A tryptophan on a loop of the target, a pentapeptide repeat-containing protein, lies at the heart of the site where this nanobody is modelled to sit.

Target sequence: MSYADLSNANLSNADLWNANLKNINLSYANLSHAELGGAILSHADLNNTNLSNAELSWVSCWQDVRGLTIVTVQVDTRRSNNQISYVKEFDIWTTGCFQGTLEELRTSIEKTHKHNEKIRNRYYRVIDFILNEVAE

Starting nanobody: QVKLEESGGGLVQAGGSLRLSCAASGRNFSNRPFGWFRQTPGKERELVAAIDYGPDSTHYADSVKGRFTISRDNAKSTVYLQMNSLKPEDTAVYYCAATEPSKFDIYWGPGTQVTVSS

In silico complex, binder last:
């Protein structure tokens, strides 16, 4: 189903549990009340897609979806890259395998970098930058 | 916050069985949805099985239906994945996962390797 074009499709109430929707064009589609639990949406285009009351449990990698408002900043410029991404439409923060709320992200940073205040402060400055960028 | 730790992975012959366990800590185990994901190199993690808190609350990927069973023991705060009739294509790192009522938070365990030899 890669690269399929379902733009403007009416998929309301569709059963798409665990569906592979990678790279699919869903722009302007109606997915209201759809069951999308566990669906793979990486690189799918969700521009103006209607997701009202859709079930989205277990969907991950929201930072890779297109057509959403996403701010991504690289925090650690060493050889192992770390990026913080914020997906405005769903208020989701990601870094590495982490996906969750801002408060959960702060907790993760404190635990992961317990003994490195310099790195923790770098993460916090990046978070502040992202928050300022999306305040518009 | 929840902590997850998987066990029970290993090497098994095709047609064999394994039971994965996931010890979970944190509040509200009985009301928390859990899932098992798997990942092969170069591919995204795929949801294999999920269990919510109510009766008849399980979901399975088509590739494992009839062979895998997810279950929970609320008294032991443990989630299980019983894997029967294993095939070489089931070889992967298996991750226990949990979510929050908000449905966007995903907590991951460190993963356990399952290798199915022909």
């Amino acid at each position: 189903m890669s690269y399929a074009d379902l733009s403007n499709a009416n998929l309301s109430n569709a059963d798409l549990w665990n569906a592979n929707l990678k790279n699919i064009n869903l722009s302007y589609a109606n997915l209201s009340h759809a069951e999308l639990g566990g669906a793979i949406l990486s690189h799918a285009d969700l521009n103006n897609t209607n997701l009202s009351n859709a079930e989205l449990s277990w969907v991950s990698c929201w930072q890779d979806v297109r057509g959403l408002t996403i701010v991504t900043v690289q925090v650690d410029t060493r050889r192992s890259n770390n990026q913080i991404s914020y997906v405005k439409e769903f208020d989701i923060w990601t870094t590495g395998c982490f996906q969750g709320t801002l408060e959960e992200l702060r907790t993760s940073i404190e635990k992961t970098h317990k003994h490195n205040e310099k790195i923790r402060n770098r993460y916090y400055r990046v978070i502040d930058f992202i928050l300022n960028e999306v305040a518009e | 916050q929840v902590k997850l730790e998987e066990s029970g992975g290993g090497l098994v012959q095709a047609g064999g069985s394994l039971r994965l366990s996931c010890a979970a800590s944190g509040r509200n185990f009985s009301n928390r949805p859990f899932g098992w994901f798997r990942q092969t190199p170069g591919k995204e993690r795929e949801l294999v099985a999920a269990i919510d808190y109510g009766p008849d609350s399980t979901h399975y990927a088509d590739s494992v239906k009839g062979r895998f069973t997810i279950s929970r023991d609320n008294a032991k705060s443990t989630v299980y994945l019983q894997m029967n009739s294993l095939k070489p294509e089931d070889t992967a790192v298996y991750y226990c996962a949990a979510t929050e009522p908000s449905k966007f938070d995903i907590y991951w365990g460190p993963g356990t390797q399952v290798t199915v030899s022909s």

Nothing here is measured in a laboratory: the structures are predictions, and each outcome comes from the model's rating of the interface. Residues are numbered sequentially along each chain, without an antibody scheme.

At the start, the target's Trp58 is surrounded by the binder's Phe37, Leu47, Ala50, Thr99 and Ile106, while the binder's CDR3 loop runs beside a target strand at Gln99. Each mutant is built on the incumbent, the best design so far, and compared with it.

## Shortening position 104

What does F104L do in CDR3? It brings a predicted gain. The binder's Phe104 lies against the target's Trp62, Phe90 and Ile92. Leucine gives up Trp62 for Leu56 and keeps the others, along with a backbone hydrogen bond to the target's Gln99. The binder's Glu44 also picks up the target's Cys61. A smaller hydrophobic side chain may fit this nonpolar patch better. The mutant becomes the incumbent.

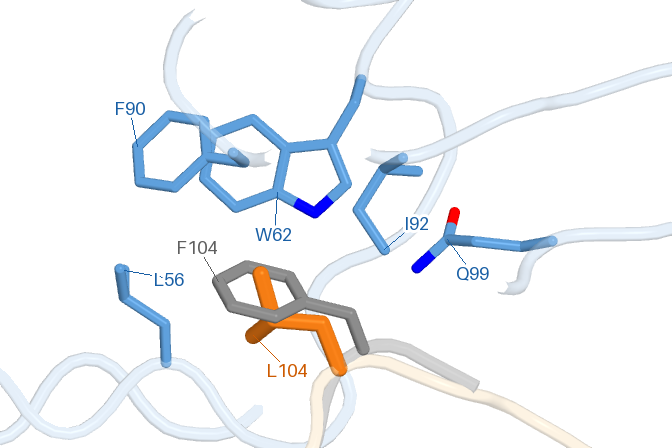
F104L beside the target's Leu56, Trp62, Phe90, Ile92 and Gln99, with the old side chain gray, the new one orange and target residues blue. Here and below, any dashes link polar atoms that lie close in one sampled model; the discussion ignores those that don't recur across predictions.

## Leucine in CDR1

Does F34L work the same way? No, this mutant is predicted to bind more weakly and is dropped. Both phenylalanine and leucine only graze the target's Trp58, so contacts do not explain the loss. The ring may instead support the nanobody's own structure.

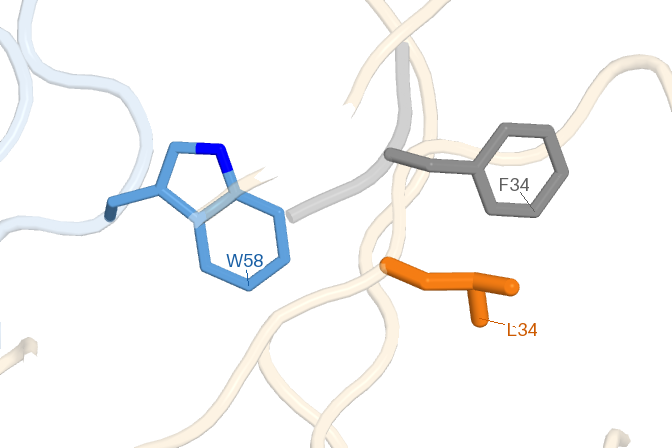
F34L near the target's Trp58.

## Two loops at once

How do F34V, G35I and I106S fare together? They are far inferior by the score, and the model cannot place the binder with confidence. In the incumbent, CDR1 residues Phe34 and Gly35 skim the target's Trp58. Ile106 in CDR3 presses on the target's Trp58 and Ser60 and pairs backbones with its Gln99. Serine would offer less nonpolar surface, but this mutant cannot separate the changes, and none is kept.

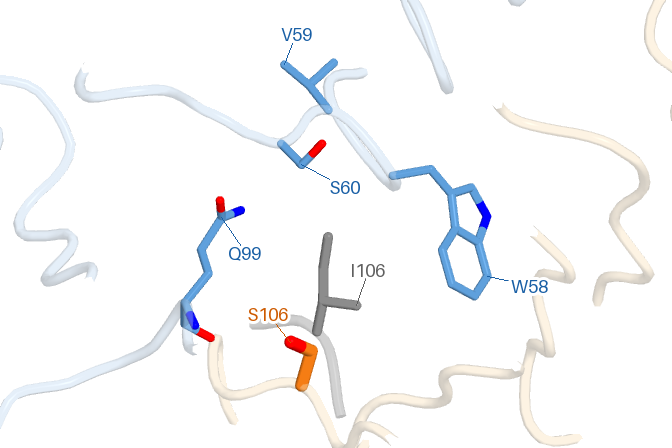
I106S overlaid on the incumbent's pose, with the target's Trp58, Val59, Ser60 and Gln99.

## Methionine at 34

Can F34M stand in for the ring? It gives a large predicted loss, with no reliable placement. Methionine is hydrophobic but flexible. Since the binder's Phe34 hardly meets the target's Trp58, its shape may matter mainly within the nanobody.

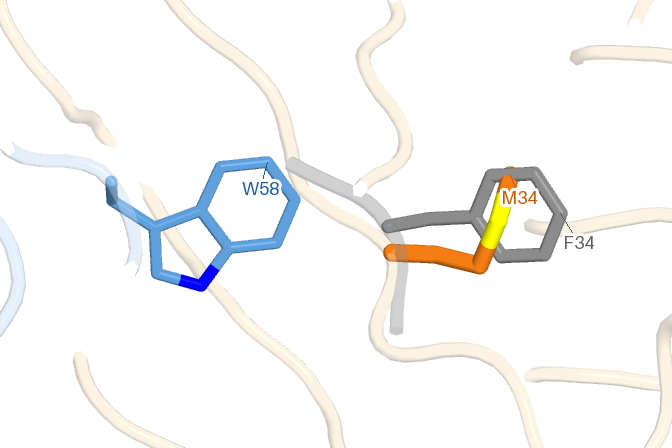
F34M beside the target's Trp58.

## Valine at 34

What about F34V alone? The mutant is much less likely to bind, by the model, and its position is uncertain. Valine may leave a gap where the ring sits. This change suffices for a loss like the triple mutant's, so that result says little about G35I or I106S.

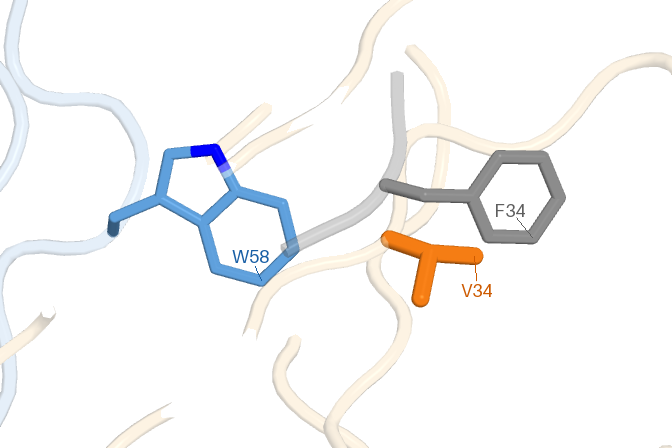
F34V with the target's Trp58.

## An amide at 107

Does Y107Q in CDR3 make a difference? The score is essentially unchanged, and the incumbent stays. The binder's Tyr107 hydrogen-bonds to Glu104 on a target helix, which glutamine only brushes. Elsewhere, the binder's Gln1 gains the target's Thr107, and its Glu44 loses the target's Cys61. The tyrosine's hydrogen bond seems dispensable, unless these shifts compensate.

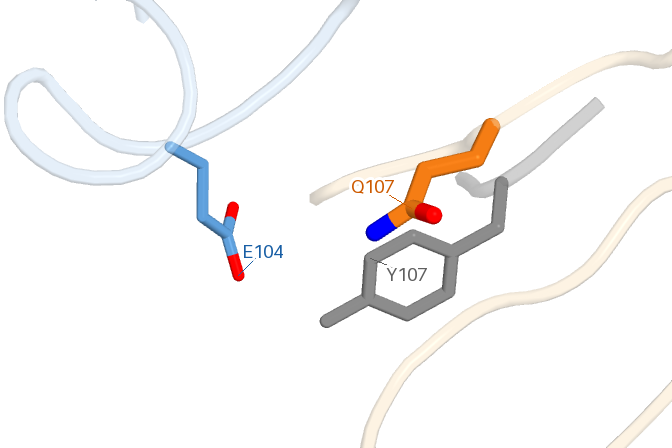
Y107Q next to the target's Glu104.

## Enlarging position 104

How does L104W compare? It is predicted to weaken binding greatly, and no dependable complex emerges. The binder's Leu104 nestles against the target's Leu56, Phe90 and Ile92. With leucine ahead of phenylalanine and tryptophan far behind, this patch probably has limited room.

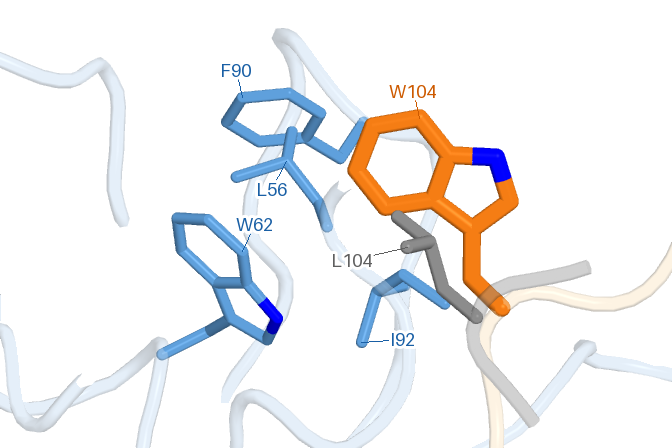
L104W overlaid on the incumbent's pose, among the target's Leu56, Trp62, Phe90 and Ile92.

## A side chain at 35

What follows from G35N in CDR1? A large predicted loss follows, without a trustworthy pose. The binder's Gly35 sits just within reach of the target's Trp58. Any added side chain might crowd that ring or the binder residues around it.

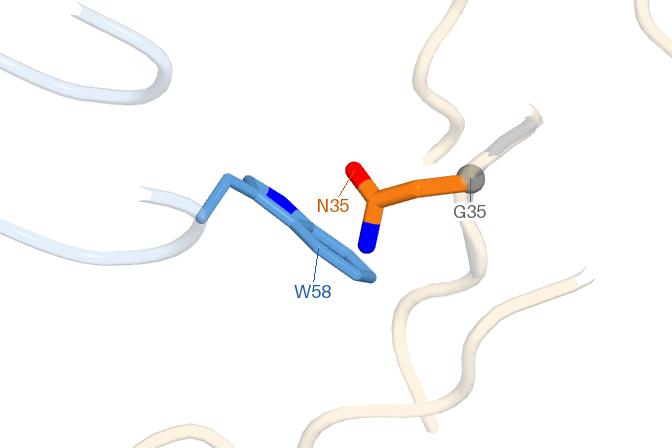
G35N overlaid on the incumbent's pose, near the target's Trp58.

## Isoleucine at 34

Is F34I a match for the incumbent? It is far inferior by the score, and the docking is uncertain. Like valine, isoleucine branches next to the backbone and may be a poor substitute for a flat ring. The binder's marginal contact here with the target's Trp58 offers no explanation.

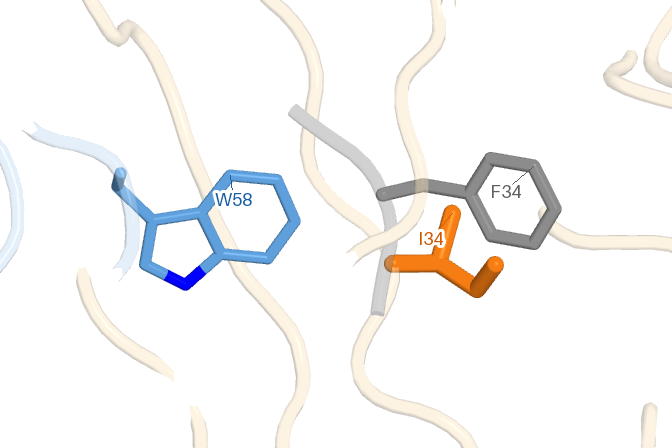
F34I close to the target's Trp58.

## Leucine at 99

What does T99L do in CDR3? The mutant is predicted to bind much more weakly. The binder's Thr99 rests on the target's Trp58, and leucine keeps that contact while adding the target's Ser57. The contacts do not account for the loss, a reminder that touching more of the target need not help.

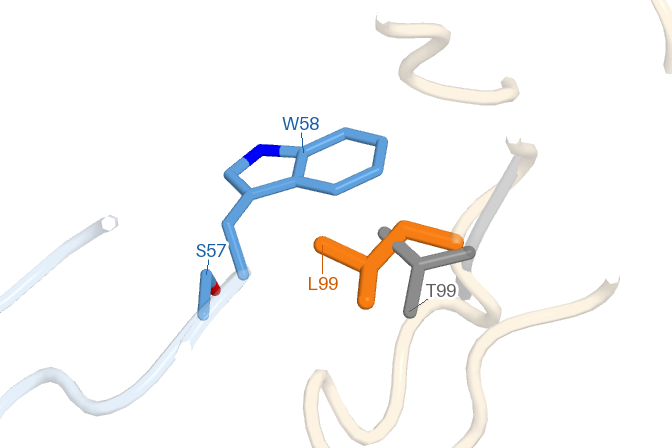
T99L with the target's Ser57 and Trp58.

## Proline at 105

How does D105P fare in CDR3? It is a predicted loss. The binder's Asp105 touches the target's Gly100 and sits near the like-charged Glu104. Proline removes the charge and leans on that glutamate, and the binder's Lys103 gains the target's Ser57. However, the binder's Leu104 leaves the target's Leu56, and its Glu44 leaves Cys61. Proline's rigid backbone may distort the loop enough to outweigh any relief from repulsion.

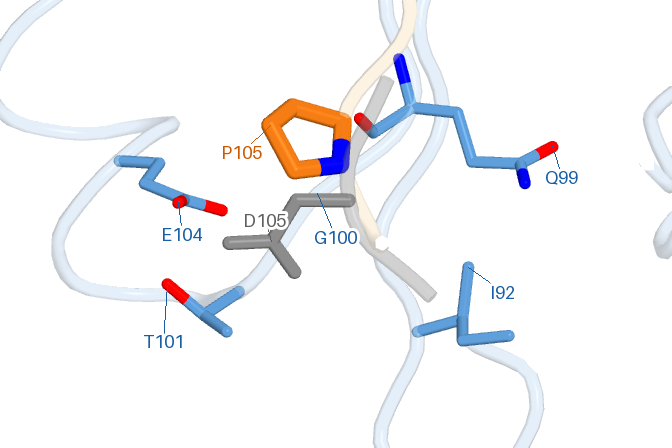
D105P among the target's Ile92, Gln99, Gly100, Thr101 and Glu104.

## A larger ring in CDR2

Is H59W an improvement? The model finds it much less likely to bind and gives no firm placement. The binder's His59 lies against the target's Trp17. Tryptophans can stack well, but the larger ring may not fit here.

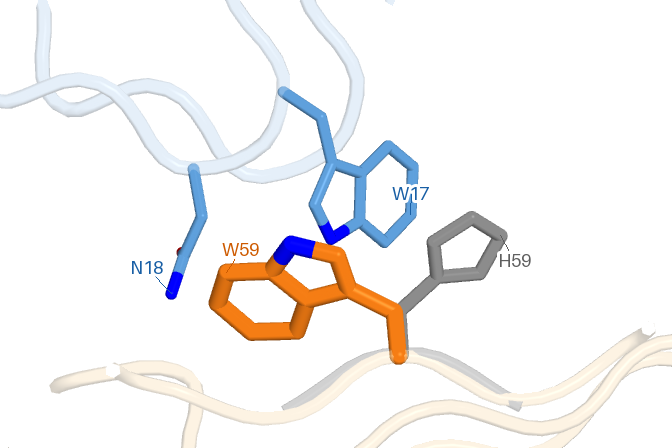
H59W overlaid on the incumbent's pose, by the target's Trp17 and Asn18.

## Tryptophan at 34

Does F34W, which keeps an aromatic ring, hold up? It is predicted to weaken binding sharply, leaving the pose unresolved. Phe34 scarcely touches the target's Trp58, yet aliphatic and larger aromatic replacements all lose. This suggests a space in the binder closely fitted to phenylalanine.

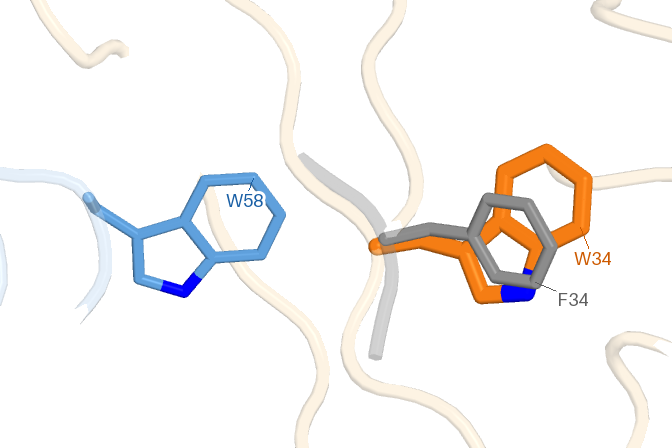
F34W overlaid on the incumbent's pose, near the target's Trp58.

## Phenylalanine at 98

What happens with A98F in CDR3? The result is a large predicted loss, with no convincing complex. The binder's Ala98 makes only glancing contact with the target's Trp58. A bulky ring at the base of CDR3 could displace the loop.

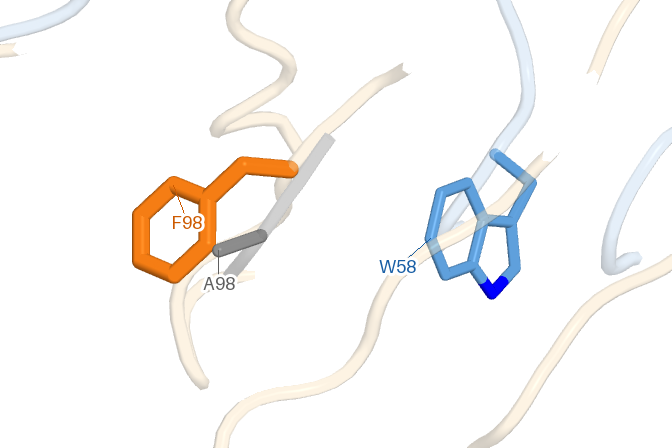
A98F beside the target's Trp58.

## Removing a hydroxyl at 107

How does Y107F compare? It is predicted to bind more tightly and becomes the incumbent. The tyrosine's hydrogen bond to the target's Glu104 disappears, and the ring now rests on that residue and the target's Phe98. The binder's Trp108 also gains a backbone-to-backbone hydrogen bond with the target's Cys97. Together with the neutral glutamine result, this suggests that nonpolar packing is worth more here than the hydroxyl.

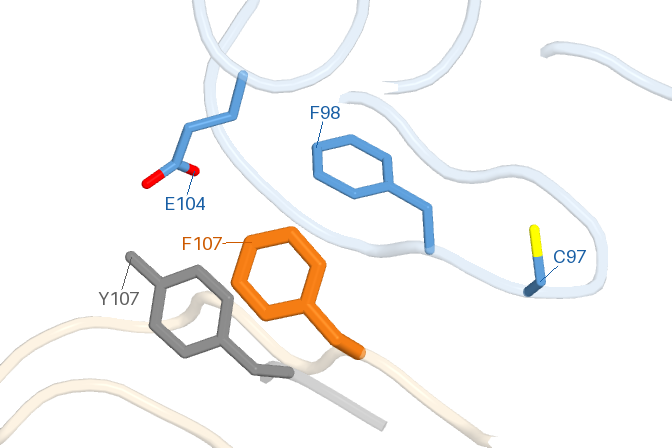
Y107F with the target's Cys97, Phe98 and Glu104.

## Polar changes in two loops

What do P33D in CDR1 and T99Q and P101S in CDR3 do together? They are superior by the score, and all are kept. In the binder, Asp33 skims the target's Trp58 as proline does, and Gln99 rests on it as threonine does. Pro101 has no steady contact, whereas Ser101 hydrogen-bonds to the target's Glu104 through both backbone and side chain. Meanwhile, the binder's Asp105 and Trp108 lose the target's Gly100 and Gln99, respectively. Serine supplies donors that proline lacks, a plausible benefit, but no mutant isolates any of these changes.

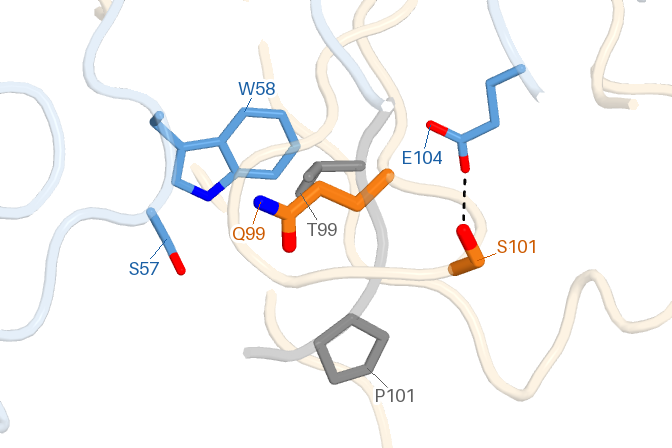
T99Q and P101S with the target's Ser57, Trp58 and Glu104.

## What the target asks of a binder

The best design carries P33D, T99Q, P101S, F104L and Y107F. It shows a large predicted gain over the start, with a confidently modelled interface.

Final nanobody: QVKLEESGGGLVQAGGSLRLSCAASGRNFSNRDFGWFRQTPGKERELVAAIDYGPDSTHYADSVKGRFTISRDNAKSTVYLQMNSLKPEDTAVYYCAAQESSKLDIFWGPGTQVTVSS

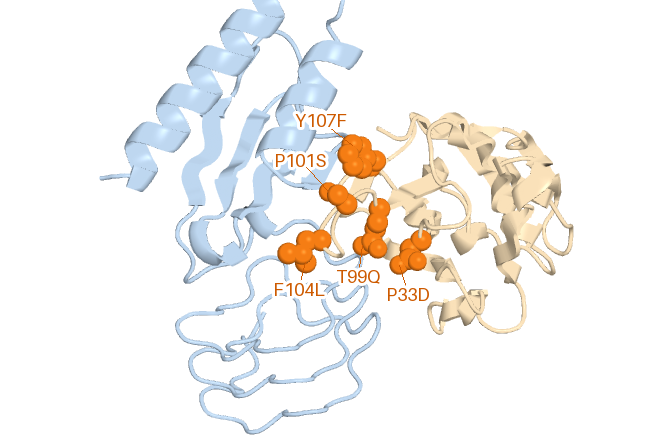
The whole final complex, with the target pale blue, the binder pale orange and side chains that differ from the start as orange spheres.

The predictions favor a close, largely nonpolar fit around the target's Trp58, supplied by the binder's Phe37, Leu47, Ala50, Ala97, Gln99 and Ile106. The binder's Leu47 and His59 cover the target's Trp17, and its Glu44 forms a salt bridge with the target's Lys22. Several of these positions are never varied, so their importance is inferred from the structure.

In CDR3, the predictions favor a medium-sized hydrophobic residue at 104, against the target's Leu56 and Ile92, and a nonpolar ring at 107, against its Phe98. Binder residues 104, 106 and 108 secure this stretch through backbone hydrogen bonds to the target's Gln99 and Cys97. A small hydrogen-bond donor at 101 appears to suit the target's Glu104, though it is tested only in combination.

The model disfavors every tested replacement of the binder's Phe34, as well as asparagine at 35, leucine at 99, proline at 105 and bulky rings at 59, 98 and 104. Phe34, Gly35 and Ala98 are best left alone on this evidence, however little of the target they touch.